# Substitutions in a minibinder against a bacterial protein

The target was a bacterial pyridoxamine 5'-phosphate oxidase N-terminal domain-containing protein, or possibly one domain of it: MISPEHQLLFKAILHNQKVAALATLHESEPFVSMTPFAVVPGGHGLVIHVSSLATHTKDMLLNASVGMMVMAPEGSAGTVLALPRVSIQGRAHQCRRESAGYEAVRQAYLDKFPESLELFGFGDFSLFTITPESVRFVAGFGRAMSITPAEFASILAG

The starting binder had 66 residues: MELSEEQKKKLKKIAKKHGGYAGYIILNHDVKDEKFLIELMDVIKKGPLSDKKKNSIIKDIEEVMK

This is the structural model for those sequences.
């Protein structure tokens, strides 16, 4: 279903882009913010490192339902509607230090953002994993497709 | 409880003076009210900075709220 060319683009977007738009539910209304992100080990989701002082973190603790969008750099397409992008609906869960996957997730984030090491020393920062439930990929003009959670993991693991 | 524009300007100066964690938090979040500042000071008090750095940052933030 998903061509090798589109799989490579999908991978490039999620591995190379550093920031995502993050949508959370704030008092039952949409709230949108921006956060750095990395792909979790095994490719089954994304990870963010967020402060408990931030609105989006408080939102995710009360309601795990989130959206994320990552797009190719502006100007990488001839028209803005052709700009490649990935839209994710999913759930955010705190990756607690006590959990079995913590160190691997932490290392995946630090591999992408080594400058963030000192923030792990502050008590307000924690890792959240975003598990996809519905993914839409626009690879270019007229090239929108749905990506299943299984396909998401398969593409990003490889 | 909401911060004035003058208080927000003072916070930006504090963020530039101290840098690091406190600078990051103040510059990258919408610091609207004193509740945010109280929470920030609590994190700093409990955090890994030296006592000298903690005290300097906290004193500056407290001065904004006076």
């Amino acid at each position: 279903m998903i061509s090798p060319e589109h799989q490579l683009l999908f991978k490039a977007i999620l591995h190379n882009q550093k920031v995502a738009a993050l949508a959370t539910l704030h008092e039952s209304e949409p709230f949108v913010s921006m956060t750095p992100f990395a792909v979790v080990p095994g490719g089954h989701g994304l990870v963010i490192h967020v402060s408990s002082l931030a609105t989006h973190t408080k939102d995710m603790l009360l309601n795990a339902s989130v959206g994320m969008m990552v797009m190719a750099p502006e100007g990488s397409a001839g028209t803005v509607l052709a700009l490649p992008r990935v839209s994710i609906q999913g759930r955010a869960h705190q990756c607690r230090r006590e959990s079995a996957g913590y160190e691997a997730v932490r290392q995946a984030y630090l591999d992408k953002f080594p400058e963030s090491l000192e923030l792990f020393g502050f008590g307000d920062f924690s890792l959240f994993t975003i598990t996809p439930e519905s993914v839409r990929f626009v690879a270019g003009f007229g090239r929108a497709m749905s990506i299943t959670p299984a396909e998401f993991a398969s593409i990003l693991a490889g | 409880m909401e911060l004035s524009e003058e208080q927000k300007k003072k916070l930006k100066k504090i963020a530039k003076k101290h840098g690091g964690y406190a600078g990051y938090i103040i510059l990258n979040h919408d610091v609207k009210d004193e509740k945010f500042l109280i929470e920030l000071m609590d994190v700093i008090k409990k955090g890994p900075l030296s006592d000298k750095k903690k005290n300097s940052i906290i004193k500056d933030i407290e001065e904004v709220m006076k």

The site joined two stretches of the target. One held Ser51, Leu53, Ala54 and Thr55. The other held Gly121, the hydrophobic Leu119, Phe122 and Phe125, and the acidic Glu118 and Asp124. All structures were computer models, and effects on binding were predicted from them rather than measured. Each variant was compared with the baseline, the best design up to that point.

## 1. Gly23 and Val43

The binder received glutamine in place of Gly23, which had no lasting target contact, and isoleucine in place of Val43, which touched target Asp124 from helix 3. This variant was a better predicted binder and became the baseline. Gln23 stayed clear of the target, while Ile43 also reached target Leu53 and Phe122. The extra carbon may have improved hydrophobic packing, although neither substitution was tested alone.

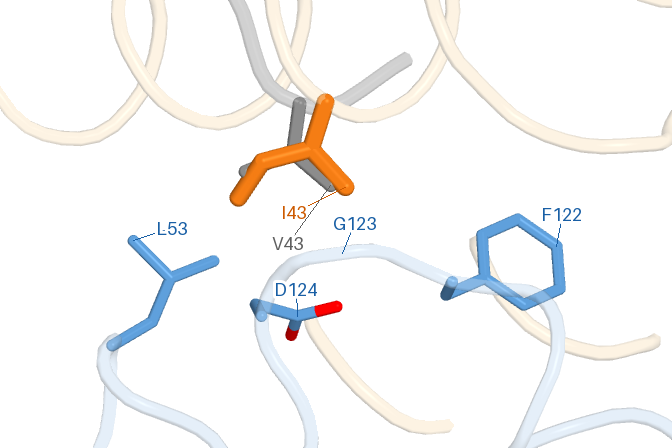
Isoleucine (orange) in place of Val43 (gray), with target Leu53, Phe122 and Asp124 (blue). Here and below, any dashes link polar atoms that lie close in one sampled model; the text follows the consensus of the predictions, so the two can differ.

## 2. Tyr21

Methionine went in place of Tyr21, a helix 2 residue that lay against target Phe122, Asp124 and Phe125 and hydrogen-bonded to Asp124. The substitution was expected to hurt greatly. No reliable binding pose emerged, perhaps because methionine offers neither an aromatic ring nor a hydroxyl.

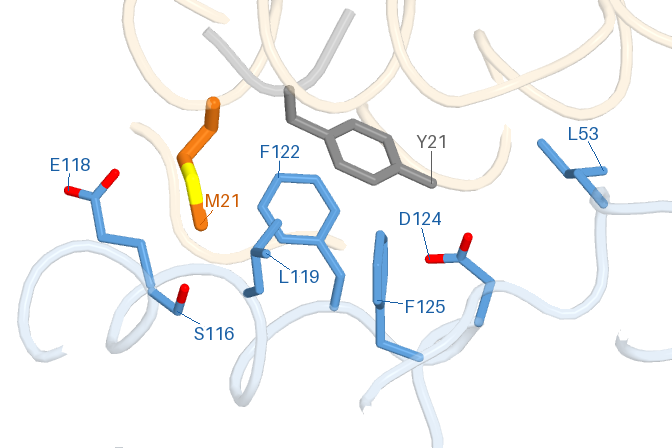
Methionine in place of Tyr21, near target Phe122, Asp124 and Phe125.

## 3. Ile43

This variant had threonine in place of Ile43, which contacted target Leu53, Phe122 and Asp124. It was a far poorer predicted binder and could not be placed with confidence. A smaller, polar side chain probably suited this largely hydrophobic patch badly.

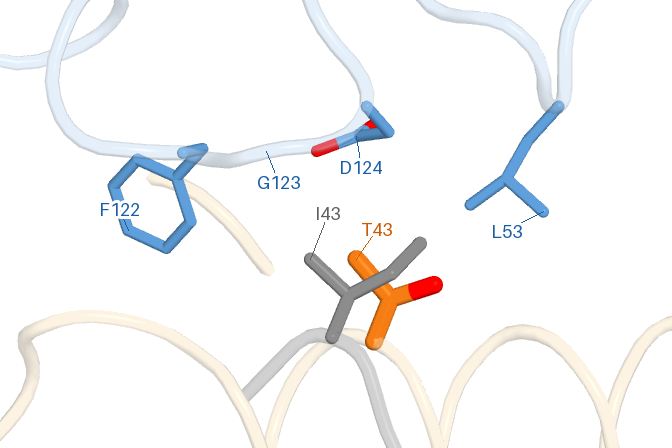
Threonine in place of Ile43, near target Leu53, Phe122 and Asp124.

## 4. Tyr21 and Phe36

Phenylalanine in place of Tyr21, the hydrogen-bond partner of target Asp124, came with leucine in place of Phe36, which rested on target Leu53 from helix 3. Together they were expected to hurt severely, and the pose was uncertain. Losing the hydroxyl at 21, the ring at 36, or both could have been responsible.

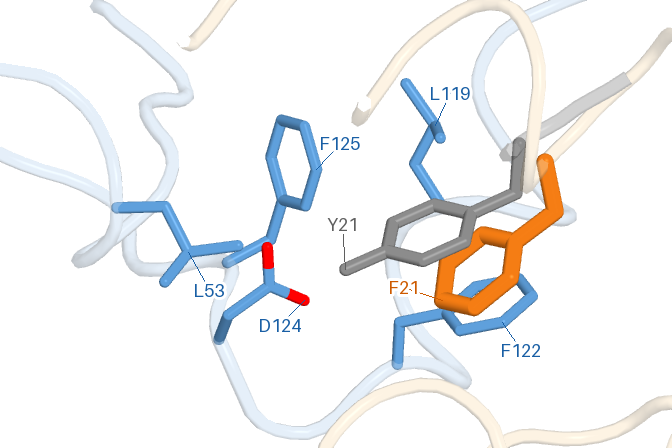
Phenylalanine in place of Tyr21, overlaid on the earlier pose beside target Phe122, Asp124 and Phe125.

## 5. His29 and Ile43

The binder took leucine in place of His29, a loop residue touching target Ala54, and valine in place of Ile43, which met target Leu53, Phe122 and Asp124. Predicted binding was about the same, so the baseline stood. Leu29 reached target Leu53 as well as Ala54, while Val43 kept only Asp124. A gain in the loop may have offset a loss in the helix.

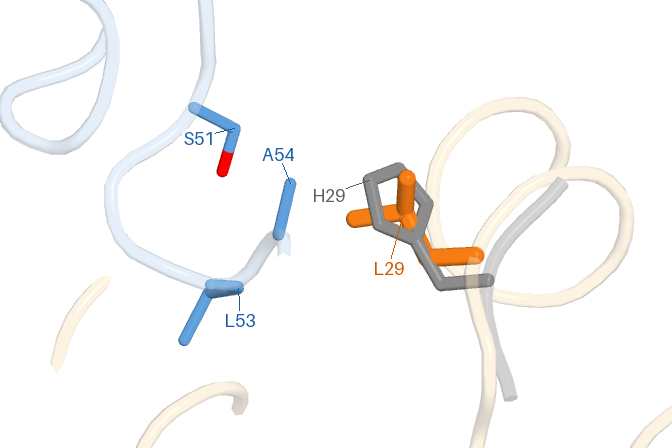
Leucine in place of His29, near target Leu53 and Ala54.

## 6. His29

Aspartate went in place of His29, the neighbor of target Ala54. It was expected to make little difference and was not kept. Asp29 had no persistent target contact, suggesting that the histidine's contact had contributed little.

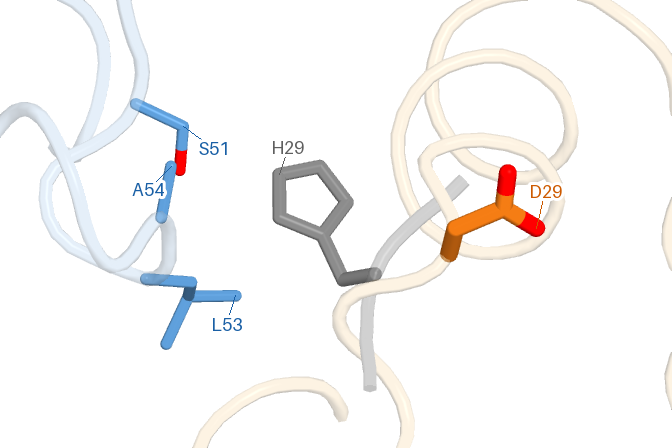
Aspartate in place of His29, with target Leu53 and Ala54.

## 7. Met65

Leucine went in place of Met65, which sat outside the interface in helix 4. Predicted binding was essentially unchanged, and methionine stayed. Leu65 did not engage the target either, which probably explained the result.

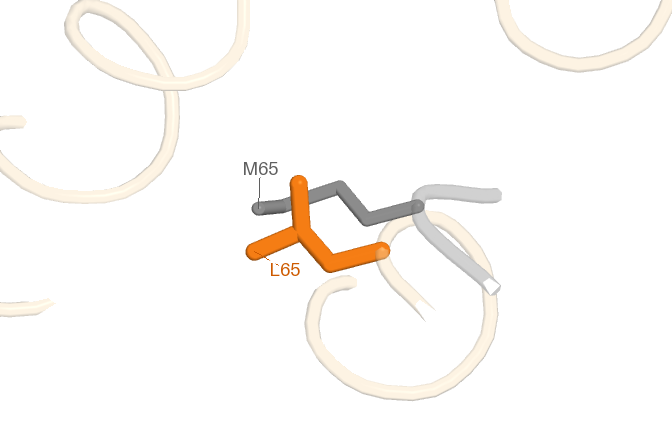
Leucine in place of Met65, with no target residue close enough to draw.

## 8. Tyr21

This variant carried tryptophan in place of Tyr21, whose ring lay against target Phe122 and Phe125. It was a much poorer predicted binder, with no dependable pose. The larger ring may have fitted badly or failed to reproduce tyrosine's hydrogen bond to target Asp124.

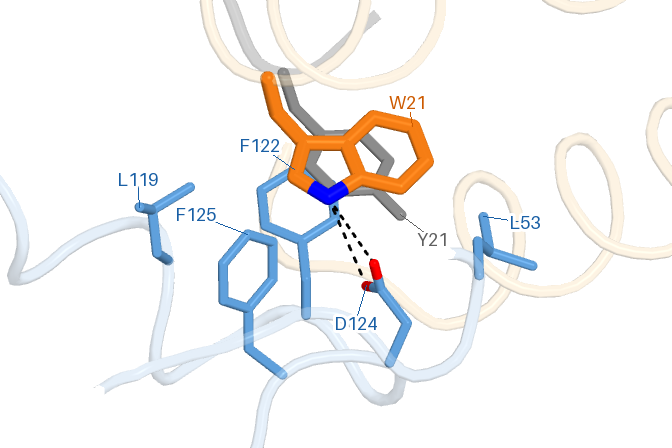
Tryptophan in place of Tyr21, near target Phe122, Asp124 and Phe125.

## 9. Phe36

Proline went in place of Phe36, which leaned on target Leu53. This was expected to hurt badly, and the modelled complex was unreliable. Proline lacks a backbone amide hydrogen, so it may have disturbed helix 3 as well as removing a broad packing surface.

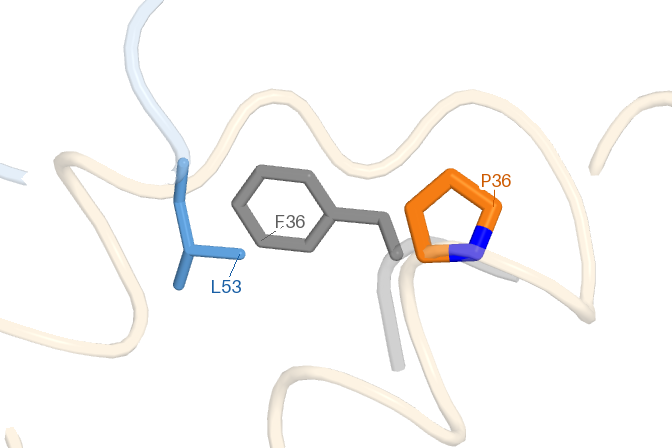
Proline in place of Phe36, overlaid on the earlier pose beside target Leu53.

## 10. Asn28, His29 and Ser50

The binder's loops received methionine in place of Asn28, aspartate in place of His29 and aspartate in place of Ser50. Of the old residues, only His29 had consistently touched the target, at Ala54. The variant was a better predicted binder, and all three substitutions entered the baseline.

Met28 lay against target Leu53 and Ala54, while neither aspartate made a lasting contact. Elsewhere, binder Tyr21 and Tyr24 reached target Leu119, and Tyr21 gained a backbone hydrogen bond to target Glu118. Methionine's hydrophobic reach was a plausible contributor, since Asp29 alone had been neutral, but its effect was not separated from the others.

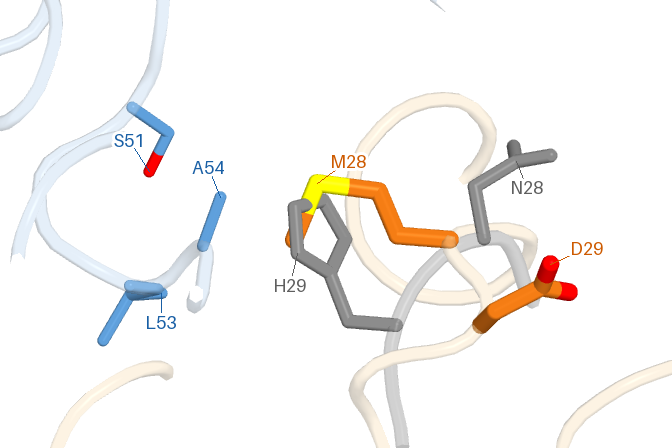
Methionine in place of Asn28 and aspartate in place of His29, with target Leu53 and Ala54.

## 11. Tyr21 and Asp30

Isoleucine went in place of Tyr21, with its contacts from target Glu118 to Phe125, and glutamine in place of Asp30. In this baseline, Asp30 touched target Ala54 and Thr55 from a loop and hydrogen-bonded to Thr55, including its backbone. The pair was expected to hurt greatly and gave no trustworthy pose. Either substitution could have broken hydrogen bonds that depended on side-chain shape.

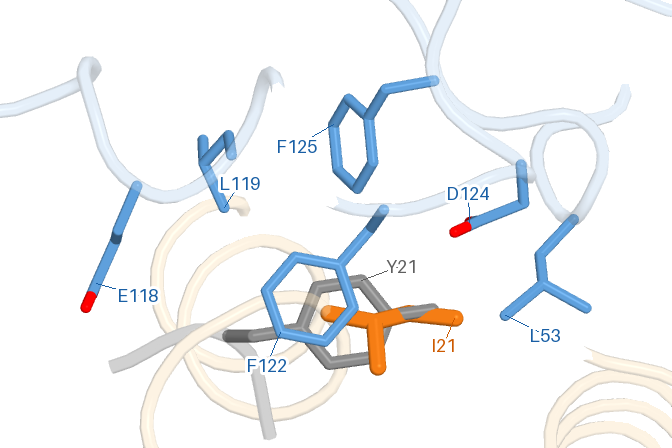
Isoleucine in place of Tyr21, near target Leu119, Phe122, Asp124 and Phe125.

## 12. Tyr21 and Ile43

Phenylalanine in place of Tyr21, which bonded to target Asp124, accompanied valine in place of Ile43, which now touched target Leu53 and Asp124. The result was a far poorer predicted binder whose position on the target was unresolved. Valine had been tolerated in variant 5, making the missing hydroxyl the likelier cause.

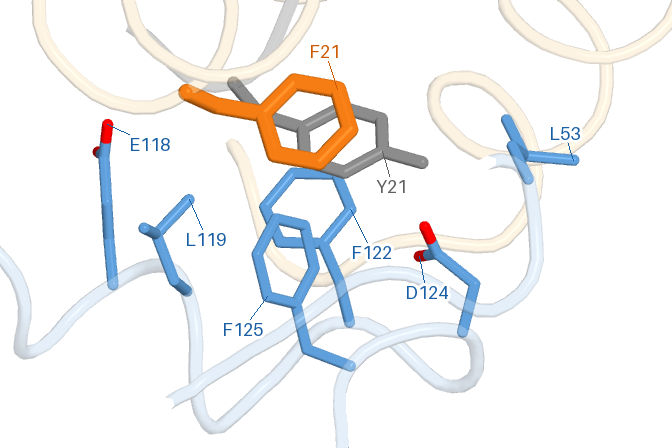
Phenylalanine in place of Tyr21, near target Phe122, Asp124 and Phe125.

## 13. Tyr21, Asp30 and Ile43

This variant combined valine in place of Tyr21, tryptophan in place of Asp30 and leucine in place of Ile43. The old residues' target partners included Asp124, Thr55 and Leu53, respectively. The combination was expected to hurt severely. No convincing pose was found, and the effects of lost hydrogen bonds and altered packing could not be told apart.

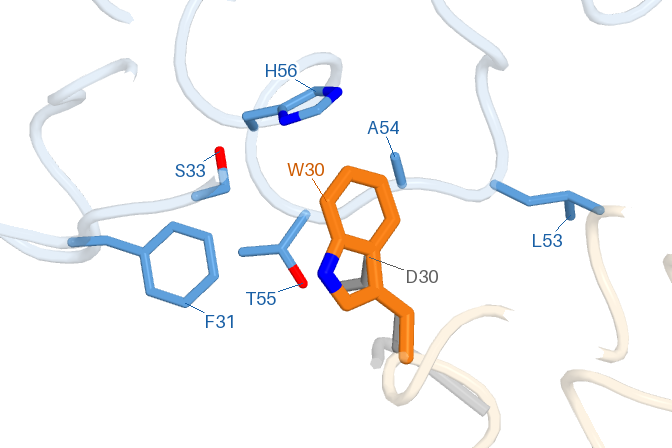
Tryptophan in place of Asp30, overlaid on the earlier pose beside target Ala54 and Thr55.

## 14. Ile26

Leucine went in place of Ile26, a helix 2 residue without sustained target contact. The substitution was expected to help and joined the baseline. Leu26 also stayed off the target, so the contacts did not explain the gain.

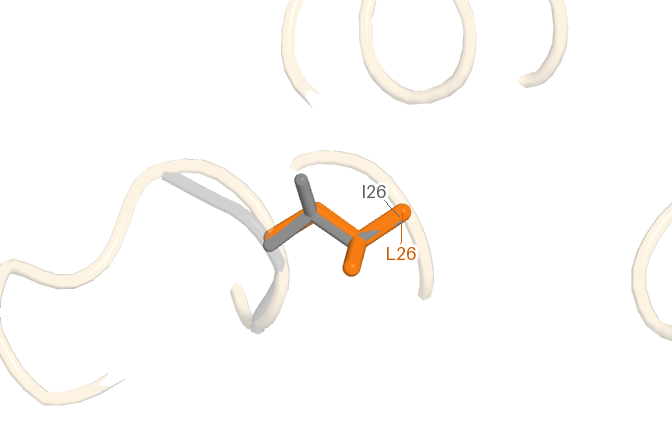
Leucine in place of Ile26, with no target residue close enough to draw.

## 15. Tyr21

The sole substitution was phenylalanine in place of Tyr21, which engaged target Glu118, Leu119, Phe122, Asp124 and Phe125. The variant was a much poorer predicted binder. Phe21 kept the backbone bond to Glu118 and most of the packing, but lost the Leu119 contact and the hydrogen bond to Asp124. Because these side chains differ only by a hydroxyl, this was the clearest sign that the group mattered, probably as a donor to the target's carboxylate.

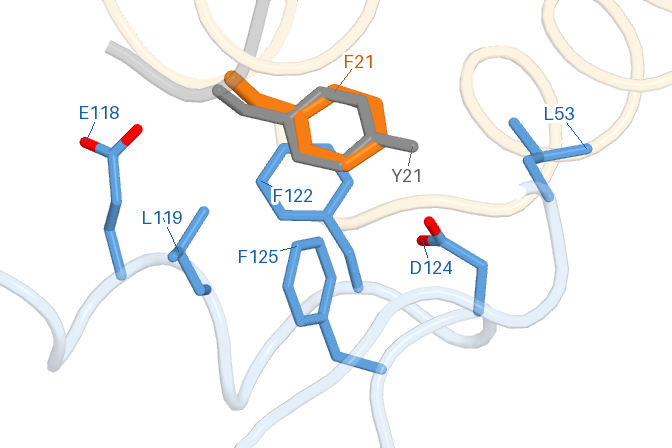
Phenylalanine in place of Tyr21, near target Glu118, Leu119, Phe122, Asp124 and Phe125.

## 16. Tyr21

Asparagine went in place of Tyr21, which held those same target contacts. It was expected to hurt greatly, and the pose was left in doubt. Asparagine can donate hydrogen bonds, but it was probably too short and polar to both reach target Asp124 and cover the nearby phenylalanines.

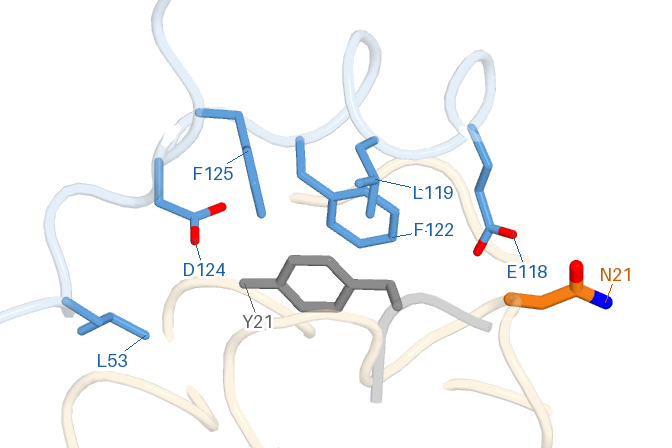
Asparagine in place of Tyr21, overlaid on the earlier pose beside target Phe122, Asp124 and Phe125.

## The final design

Variant 14 was the best overall, carrying Gln23, Leu26, Met28, Asp29, Ile43 and Asp50. It was a far better predicted binder than the starting design, with a confidently modelled interface.

Its sequence was: MELSEEQKKKLKKIAKKHGGYAQYILLMDDVKDEKFLIELMDIIKKGPLDDKKKNSIIKDIEEVMK

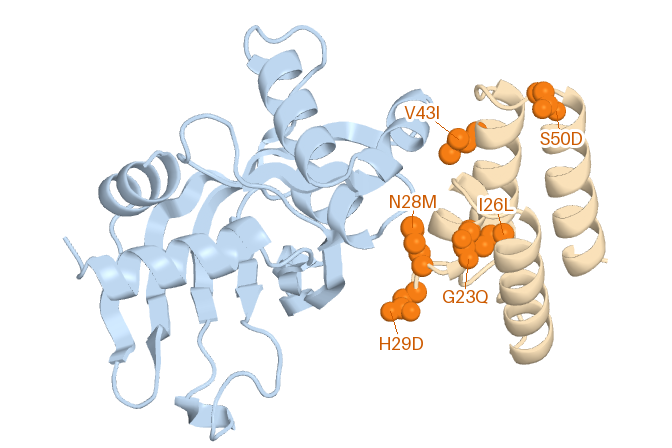
The final complex, with the target pale blue, the binder pale orange and the substituted side chains as orange spheres.

## What this target wanted from a binder

Above all, the predictions favored tyrosine at binder position 21, with a ring against target Phe122 and Phe125 and a hydroxyl for Asp124. Around it, binder Tyr24 and Ile25 covered target Phe125, while binder Pro48 and Leu49 met target Phe122, although these four were never varied.

They also favored hydrophobic side chains around target Leu53, including binder Phe36, Leu40 and Ile43. In the binder's loop, the preferred design set the nonpolar Met28 against target Ala54 and the short, polar Asp30 in hydrogen bonds with target Thr55, though neither was tested alone. Leucine was favored at 26 without contacting the target, and positions 29 and 65 tolerated what was tried.

The predictions argued against replacing Tyr21, even with another aromatic residue, and against threonine at 43 or proline at 36.